Researcher: The target is an MmcQ/YjbR family DNA-binding protein from Actinomycetota: MITIDDIRDIASGLPGAYEQASYGGQPSWRTKPRGFAWVRDEPEALVVWVGSVEEKLALVGSEPAKFFTTSHYDGYPVLLVRLEGVDRAEAAELIEESFRLRAPKRLVSELDAG

The starting design is an 83-residue minibinder: MSLEELYEEMRRVLEELEEIKRRVEKMSTSELKEKVFEYRDKADILIIKMDNFSEEEQKYFSRVKSSIENAINELTKVLLMRQ

A model of the two together, with the target as the first chain:
Amino acid sequence: MITIDDIRDIASGLPGAYEQASYGGQPSWRTKPRGFAWVRDEPEALVVWVGSVEEKLALVGSEPAKFFTTSHYDGYPVLLVRLEGVDRAEAAELIEESFRLRAPKRLVSELDAG
Amino acid sequence: MSLEELYEEMRRVLEELEEIKRRVEKMSTSELKEKVFEYRDKADILIIKMDNFSEEEQKYFSRVKSSIENAINELTKVLLMRQ
Repeated sequence: MITIDDIRDIASGLPGAYEQASYGGQPSWRTKPRGFAWVRDEPEALVVWVGSVEEKLALVGSEPAKFFTTSHYDGYPVLLVRLEGVDRAEAAELIEESFRLRAPKRLVSELDAG
Repeated sequence: MSLEELYEEMRRVLEELEEIKRRVEKMSTSELKEKVFEYRDKADILIIKMDNFSEEEQKYFSRVKSSIENAINELTKVLLMRQ
């Protein structure tokens, strides 16, 4: 289980990342020009990018206690993560991979150097 | 998708939200809740699409994006007051 504060600590620590409030007051994390993680409601979930739609579907199918999707995200390699289904280490891995997929290569290189 | 195509899609979503706002007094709490979360997901998809444009190009959407966010936030307030 993780909290929004756990997610904030992980995401805000990434190179060039900043927090931006979304509708309903839920947080998102971005670099310029792209978002890489956010929190949505009903159900509450961390939203992250994965490498492909195929990877997304495999994760949802194999670990539905951790991962799900909705029809709105069909065709997008975007995974919904249950906060109660993962621990902080798993969340860090998911958020970092999303950052690697979305952030400018310069910022990804900073992460690897550190 | 072009800047113009995405802008027109965002305008359509805003018009849909404005129509919901006009009839909100006649909507049940259950229907309003369904609409609020439906349009939050639609807005997420618009942001995903917008993020594929450069930072400078994204400024083109600033006003329509803000209008969509404001409409969703207004409907969210009505929903919270009913619950």

Where do they meet?

Modeller: The binder's second helix lies across the target's strand residues W38 and W49 and loop residues Y23, H72, Y73 and Y76, with charged groups at either end. Its third helix reaches the target's Y23, G24, K32 and P33. Every structure and binding verdict here comes from computation rather than experiment. Each variant is compared with the baseline, the best design so far.

Researcher: What do the binder swaps K42S, Q58L and I72V do?

Modeller: They are predicted to diminish binding. Leucine cannot make Q58's hydrogen bond to the target's P33 backbone, and binder E55 loses its salt bridge to K32. The smaller V72 still meets target Y23, and position 42 only grazes H72 either way.

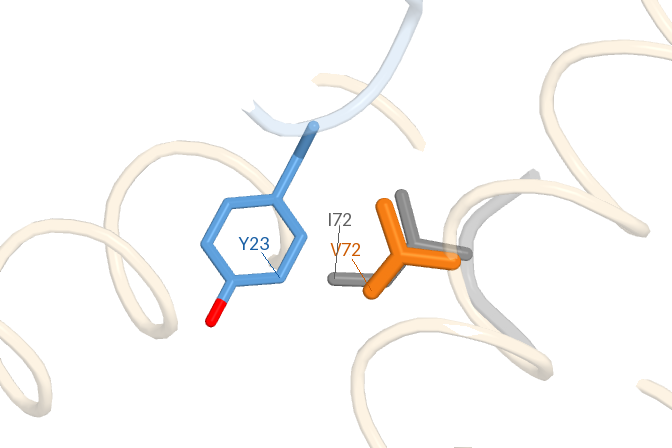
Binder swap I72V beside Y23, with the old side chain gray, the new one orange and target residues blue. Each close-up shows one of several predicted models, with close polar atoms joined by dashes; the discussion ignores those that don't recur across predictions.

Researcher: And K33E, N52Q and E55K?

Modeller: Predicted binding diminishes sharply, and the binder has no reliable placement. K33 and E55 originally pair with target E42 and K32, so reversing both charges plausibly turns attraction into repulsion. N52 has little contact to lose.

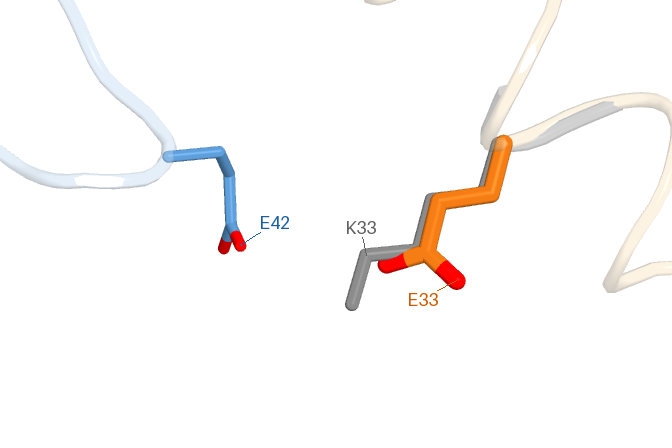
K33E near target E42, with the variant laid onto the earlier design's pose.

Researcher: How about R40P, I48V and E55K?

Modeller: These are predicted to diminish binding greatly, leaving the docking uncertain. Proline may distort the second helix, and it removes a salt bridge to target D41. Valine offers less surface to the target's W38, W49 and Y76, while K55 again reverses a paired charge.

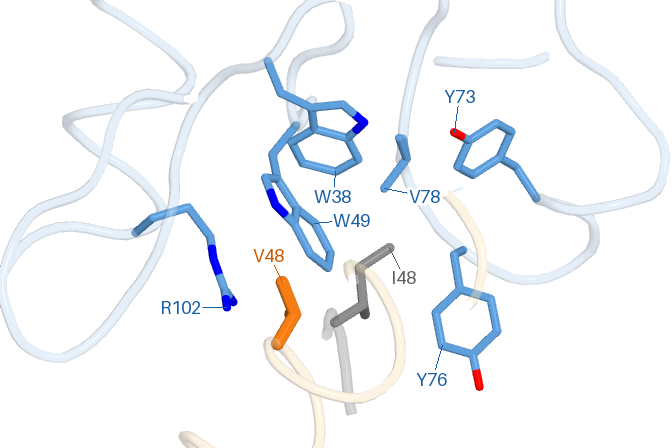
I48V among target W38, W49, Y73 and Y76.

Researcher: Suppose I48V comes with Q58F and E69L.

Modeller: The prediction is greatly diminished binding, with no dependable arrangement. Besides shrinking residue 48, this removes Q58's hydrogen-bonding amide and changes a third-helix neighbour of target Y23. Their separate effects are unknown.

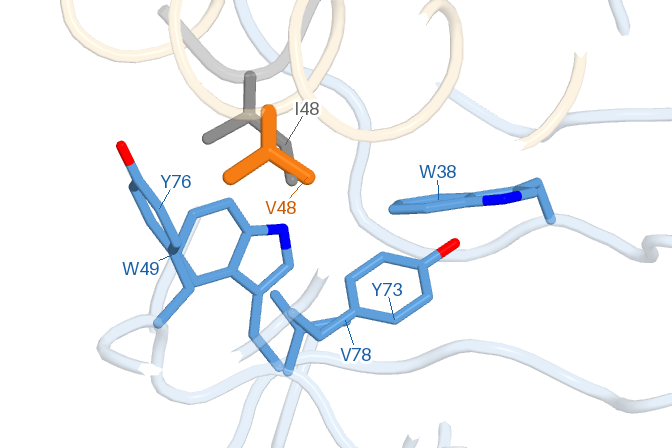
I48V with target W38, W49, Y76 and V78.

Researcher: What about E38Q, D41T and A43F, all in the second helix?

Modeller: The variant is predicted to diminish binding. T41 makes a hydrogen bond to target R40 in place of a salt bridge, though binder D44 picks up that pairing. F43 touches target Y23 as alanine does, and binder Q38 and I45 lose touch with H72.

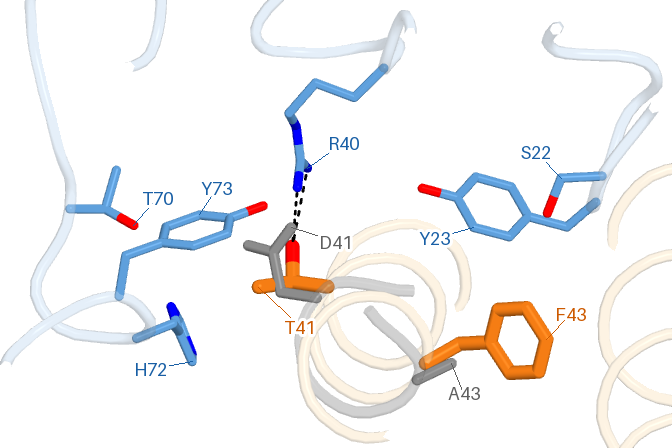
D41T and A43F near target Y23, R40 and H72.

Researcher: And R40L, A43E and E55N?

Modeller: Binding is predicted to diminish steeply, and no convincing complex emerges. L40 and N55 lack the charges that pair with target D41 and K32, and E43 puts an acid where a methyl group meets target Y23.

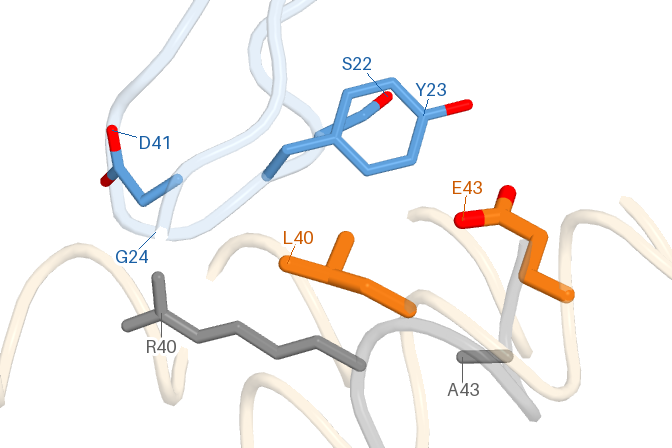
R40L and A43E near target Y23 and D41.

Researcher: What comes of D51E, F53L and Q58I?

Modeller: They are predicted to diminish binding heavily, with the binder's position unresolved. E51 lengthens the acid that pairs with target R30. Loop residue F53 only brushes target P33, while isoleucine cannot replace Q58's hydrogen bond there.

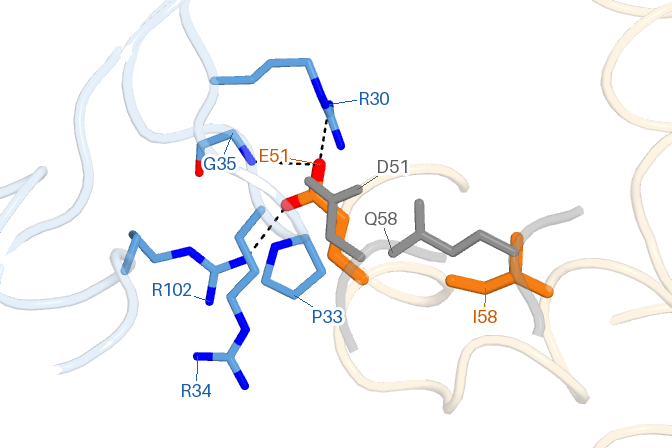
D51E and Q58I near target R30, P33 and R34.

Researcher: How about F37Y, A43G and E55M?

Modeller: This set is predicted to boost binding. Y37 keeps the ring against target D41 and E42. G43 gains a backbone hydrogen bond to target Y23, perhaps because removing the methyl lets the tyrosine approach. M55 trades a salt bridge for packing against target K32 and P33, and binder K33 now also lies along E42. No swap earns the credit alone, and all three enter the baseline.

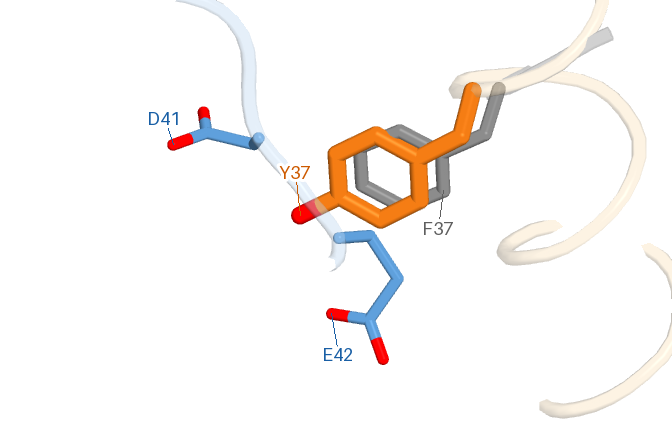
F37Y beside target D41 and E42.

Researcher: From there, what do Y37A, I45E and Q58R do?

Modeller: Predicted binding diminishes greatly, and the binder shifts. A37 loses the ring's contacts, binder K33 and R40 lose their salt bridges, and R58 puts positive charge near target R34. E45 pairs with target R40 but gives up Y76, suggesting an acid suits this aromatic patch poorly.

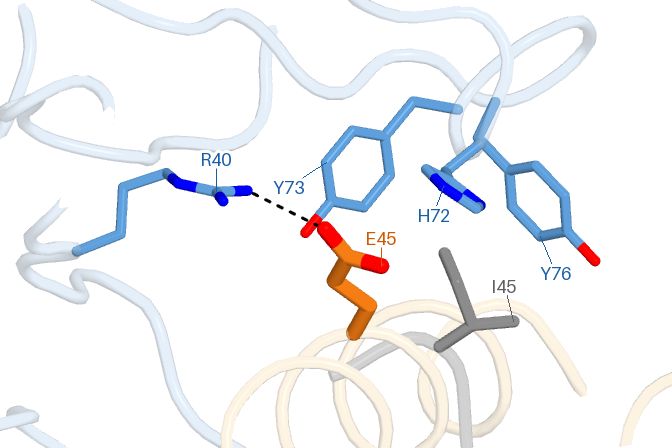
I45E among target R40, H72, Y73 and Y76.

Researcher: And D41Q, D44S and I47M?

Modeller: A large drop in binding is predicted. Neutral Q41 reduces the salt bridge with target R40 to a hydrogen bond, and the short S44 loses aspartate's hydrogen bonds to target W38 and Y73. M47 still rests on target Y23, but G43's bond to it disappears.

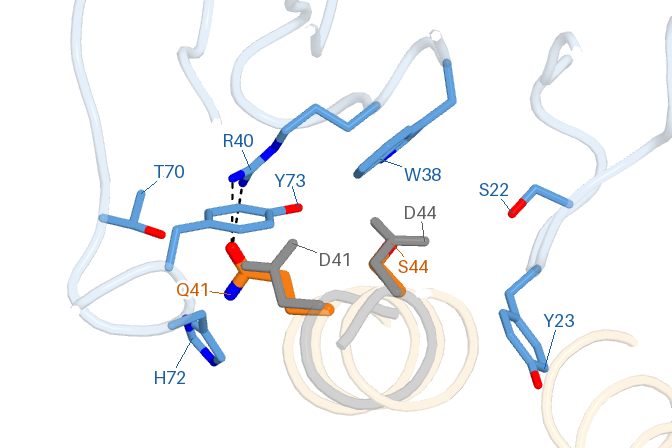
D41Q and D44S near target W38, R40 and Y73.

Researcher: What about E38Y, G43A and D51E?

Modeller: They are predicted to diminish binding substantially. Y38 gains packing against target H72, and E51 reaches target R102 as well as R30. However, A43 lacks glycine's hydrogen bond to target Y23, and binder I47 leaves that ring, so the restored methyl may be in the way.

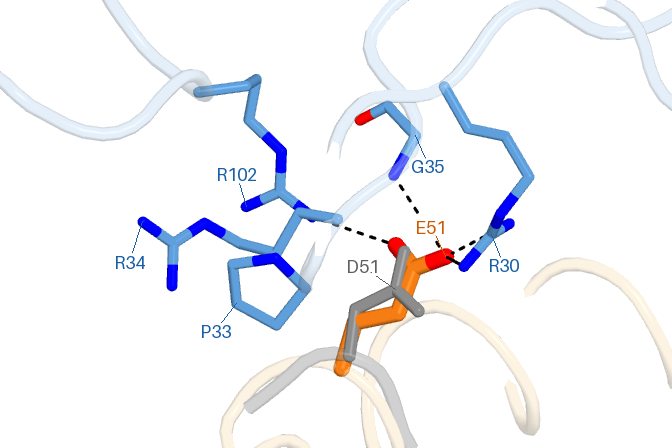
D51E near target R30, R34 and R102.

Researcher: How do Y37V, K42R and I47M fare?

Modeller: Binding is predicted to diminish. The smaller V37 reaches target E42 but no longer D41, while R42 gains contact with H72. M47 stays on target Y23, yet binder R40 and G43 lose their hold on it.

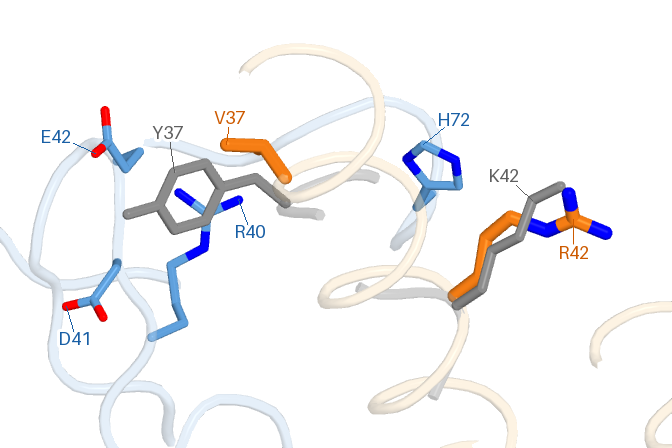
Y37V and K42R near target D41, E42 and H72.

Researcher: And I45M, M55R and N73K?

Modeller: This variant is predicted to diminish binding sharply. M45 keeps the target's Y73 and Y76 but loses H72. R55 leaves target K32 and P33, possibly repelled by the lysine. K73 drops asparagine's hydrogen bond to the target's G24 backbone, and G43's bond goes too.

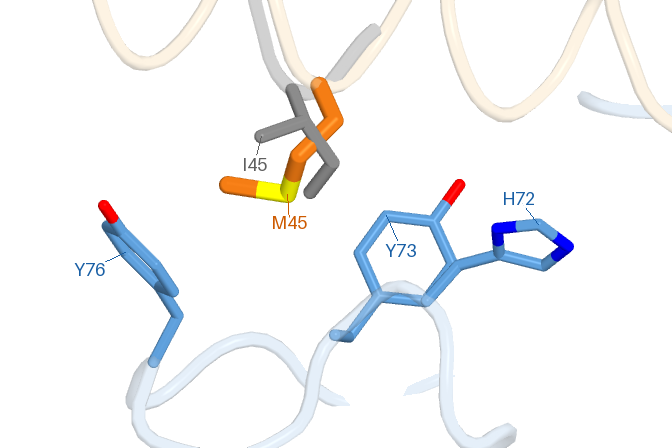
I45M beside target H72, Y73 and Y76.

Researcher: What happens with K33G, K65R and I72R?

Modeller: Greatly diminished binding is predicted. G33 has no side chain to pair with target E42. R65 gains packing on target Y23, but R72, R40 and G43 all lose that ring. Binder R40 also ends up near the like-charged target R40.

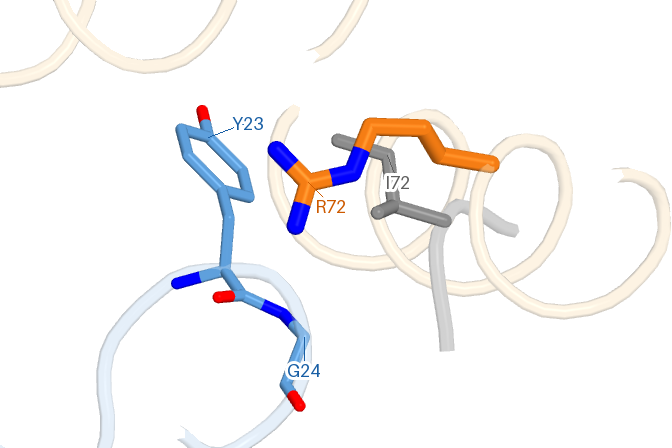
I72R near target Y23 and G24.

Researcher: How about Y37A, D51E and N73D?

Modeller: They are predicted to diminish binding markedly. E51 again pairs with target R30 and R102, but A37 loses target D41. D73 loses the G24 backbone bond, presumably because aspartate lacks asparagine's donor group.

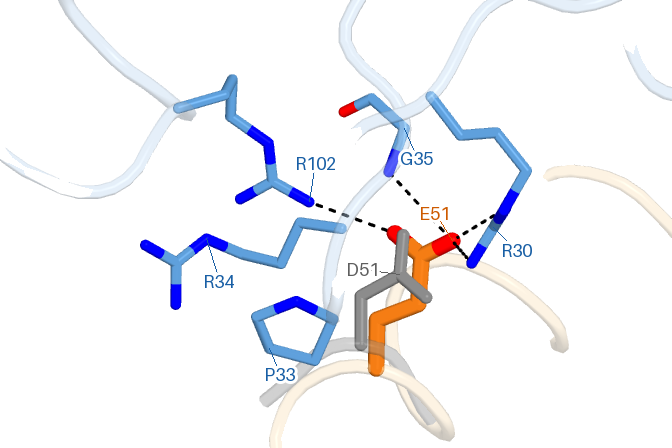
D51E with target R30, G35 and R102.

Researcher: And D44K, I47D and D51E?

Modeller: The three together are predicted to boost binding. K44 gives up hydrogen bonds to target W38 and Y73, but bonds to S22 and lies against Y23 and W38. D47 adds a hydrogen bond to target Y23 while still packing on it. E51 pairs with both arginines, and binder D41 now bonds to target Y73. Binder R40 exchanges its salt bridge for contacts with G24 and Q26, and I48 leaves W38.

Since E51 also appears in weaker variants, the gain seems to depend on its companions. K44 and D47, about a helical turn apart, may also stabilize each other. All three join the baseline.

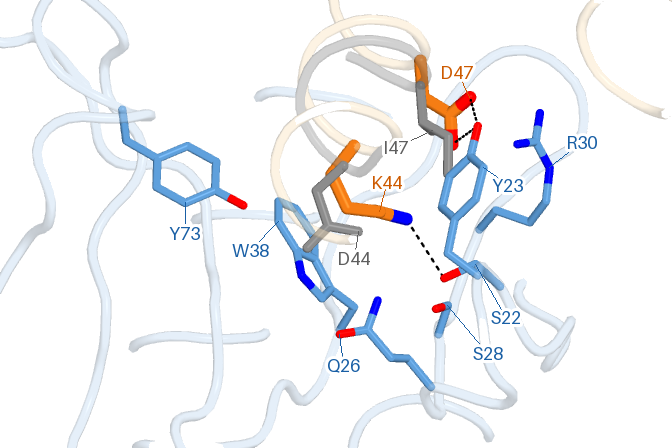
D44K and I47D near target S22, Y23 and W38.

Researcher: What do D47Y, K49Y and I72V do?

Modeller: Predicted binding diminishes drastically, with no trustworthy placement. A bulky ring replaces the small acid bonded to target Y23, and V72 trims another of its neighbours. K49 only skims target Y76. Crowding is possible, but the cause is unresolved.

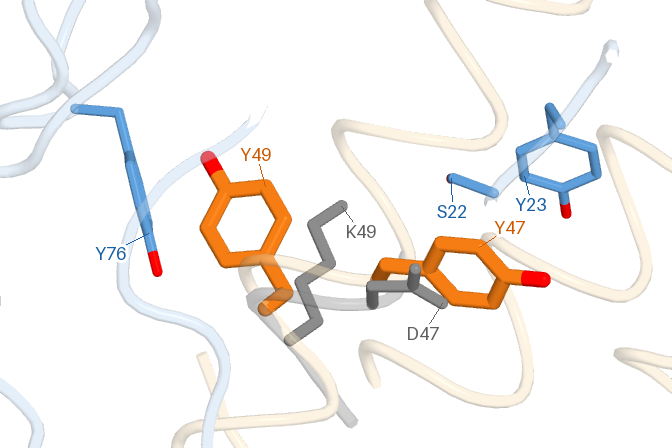
D47Y and K49Y near target Y23 and Y76.

Researcher: Which design is best overall?

Modeller: The one carrying F37Y, A43G, D44K, I47D, D51E and E55M. It has a confidently modelled interface and is predicted to bind better than the start: MSLEELYEEMRRVLEELEEIKRRVEKMSTSELKEKVYEYRDKGKILDIKMENFSMEEQKYFSRVKSSIENAINELTKVLLMRQ

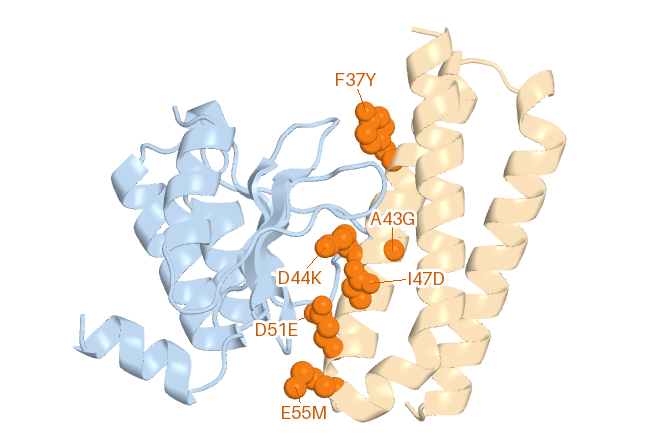
The whole final complex, with the target pale blue, the binder pale orange and side chains that differ from the start as orange spheres.

Researcher: So what does this target want from a binder?

Modeller: The predictions favor surrounding target Y23 with both packing and hydrogen bonds: glycine at binder position 43, lysine at 44 and aspartate at 47, supported by R40, K65, E69 and I72. They favor hydrophobic I45 and I48 against the target's Y73, Y76 and W49, a ring at 37, methionine at 55 and a hydrogen-bond donor at 73. Charges should complement the target, with binder K33 facing E42, D41 facing R40, and E51 facing R30 and R102.

They disfavor variants that reverse those charges, put a positive residue at 55, shrink 37 or 48, or disturb the contacts around target Y23. Because the swaps always come in threes, these preferences are inferences from combinations.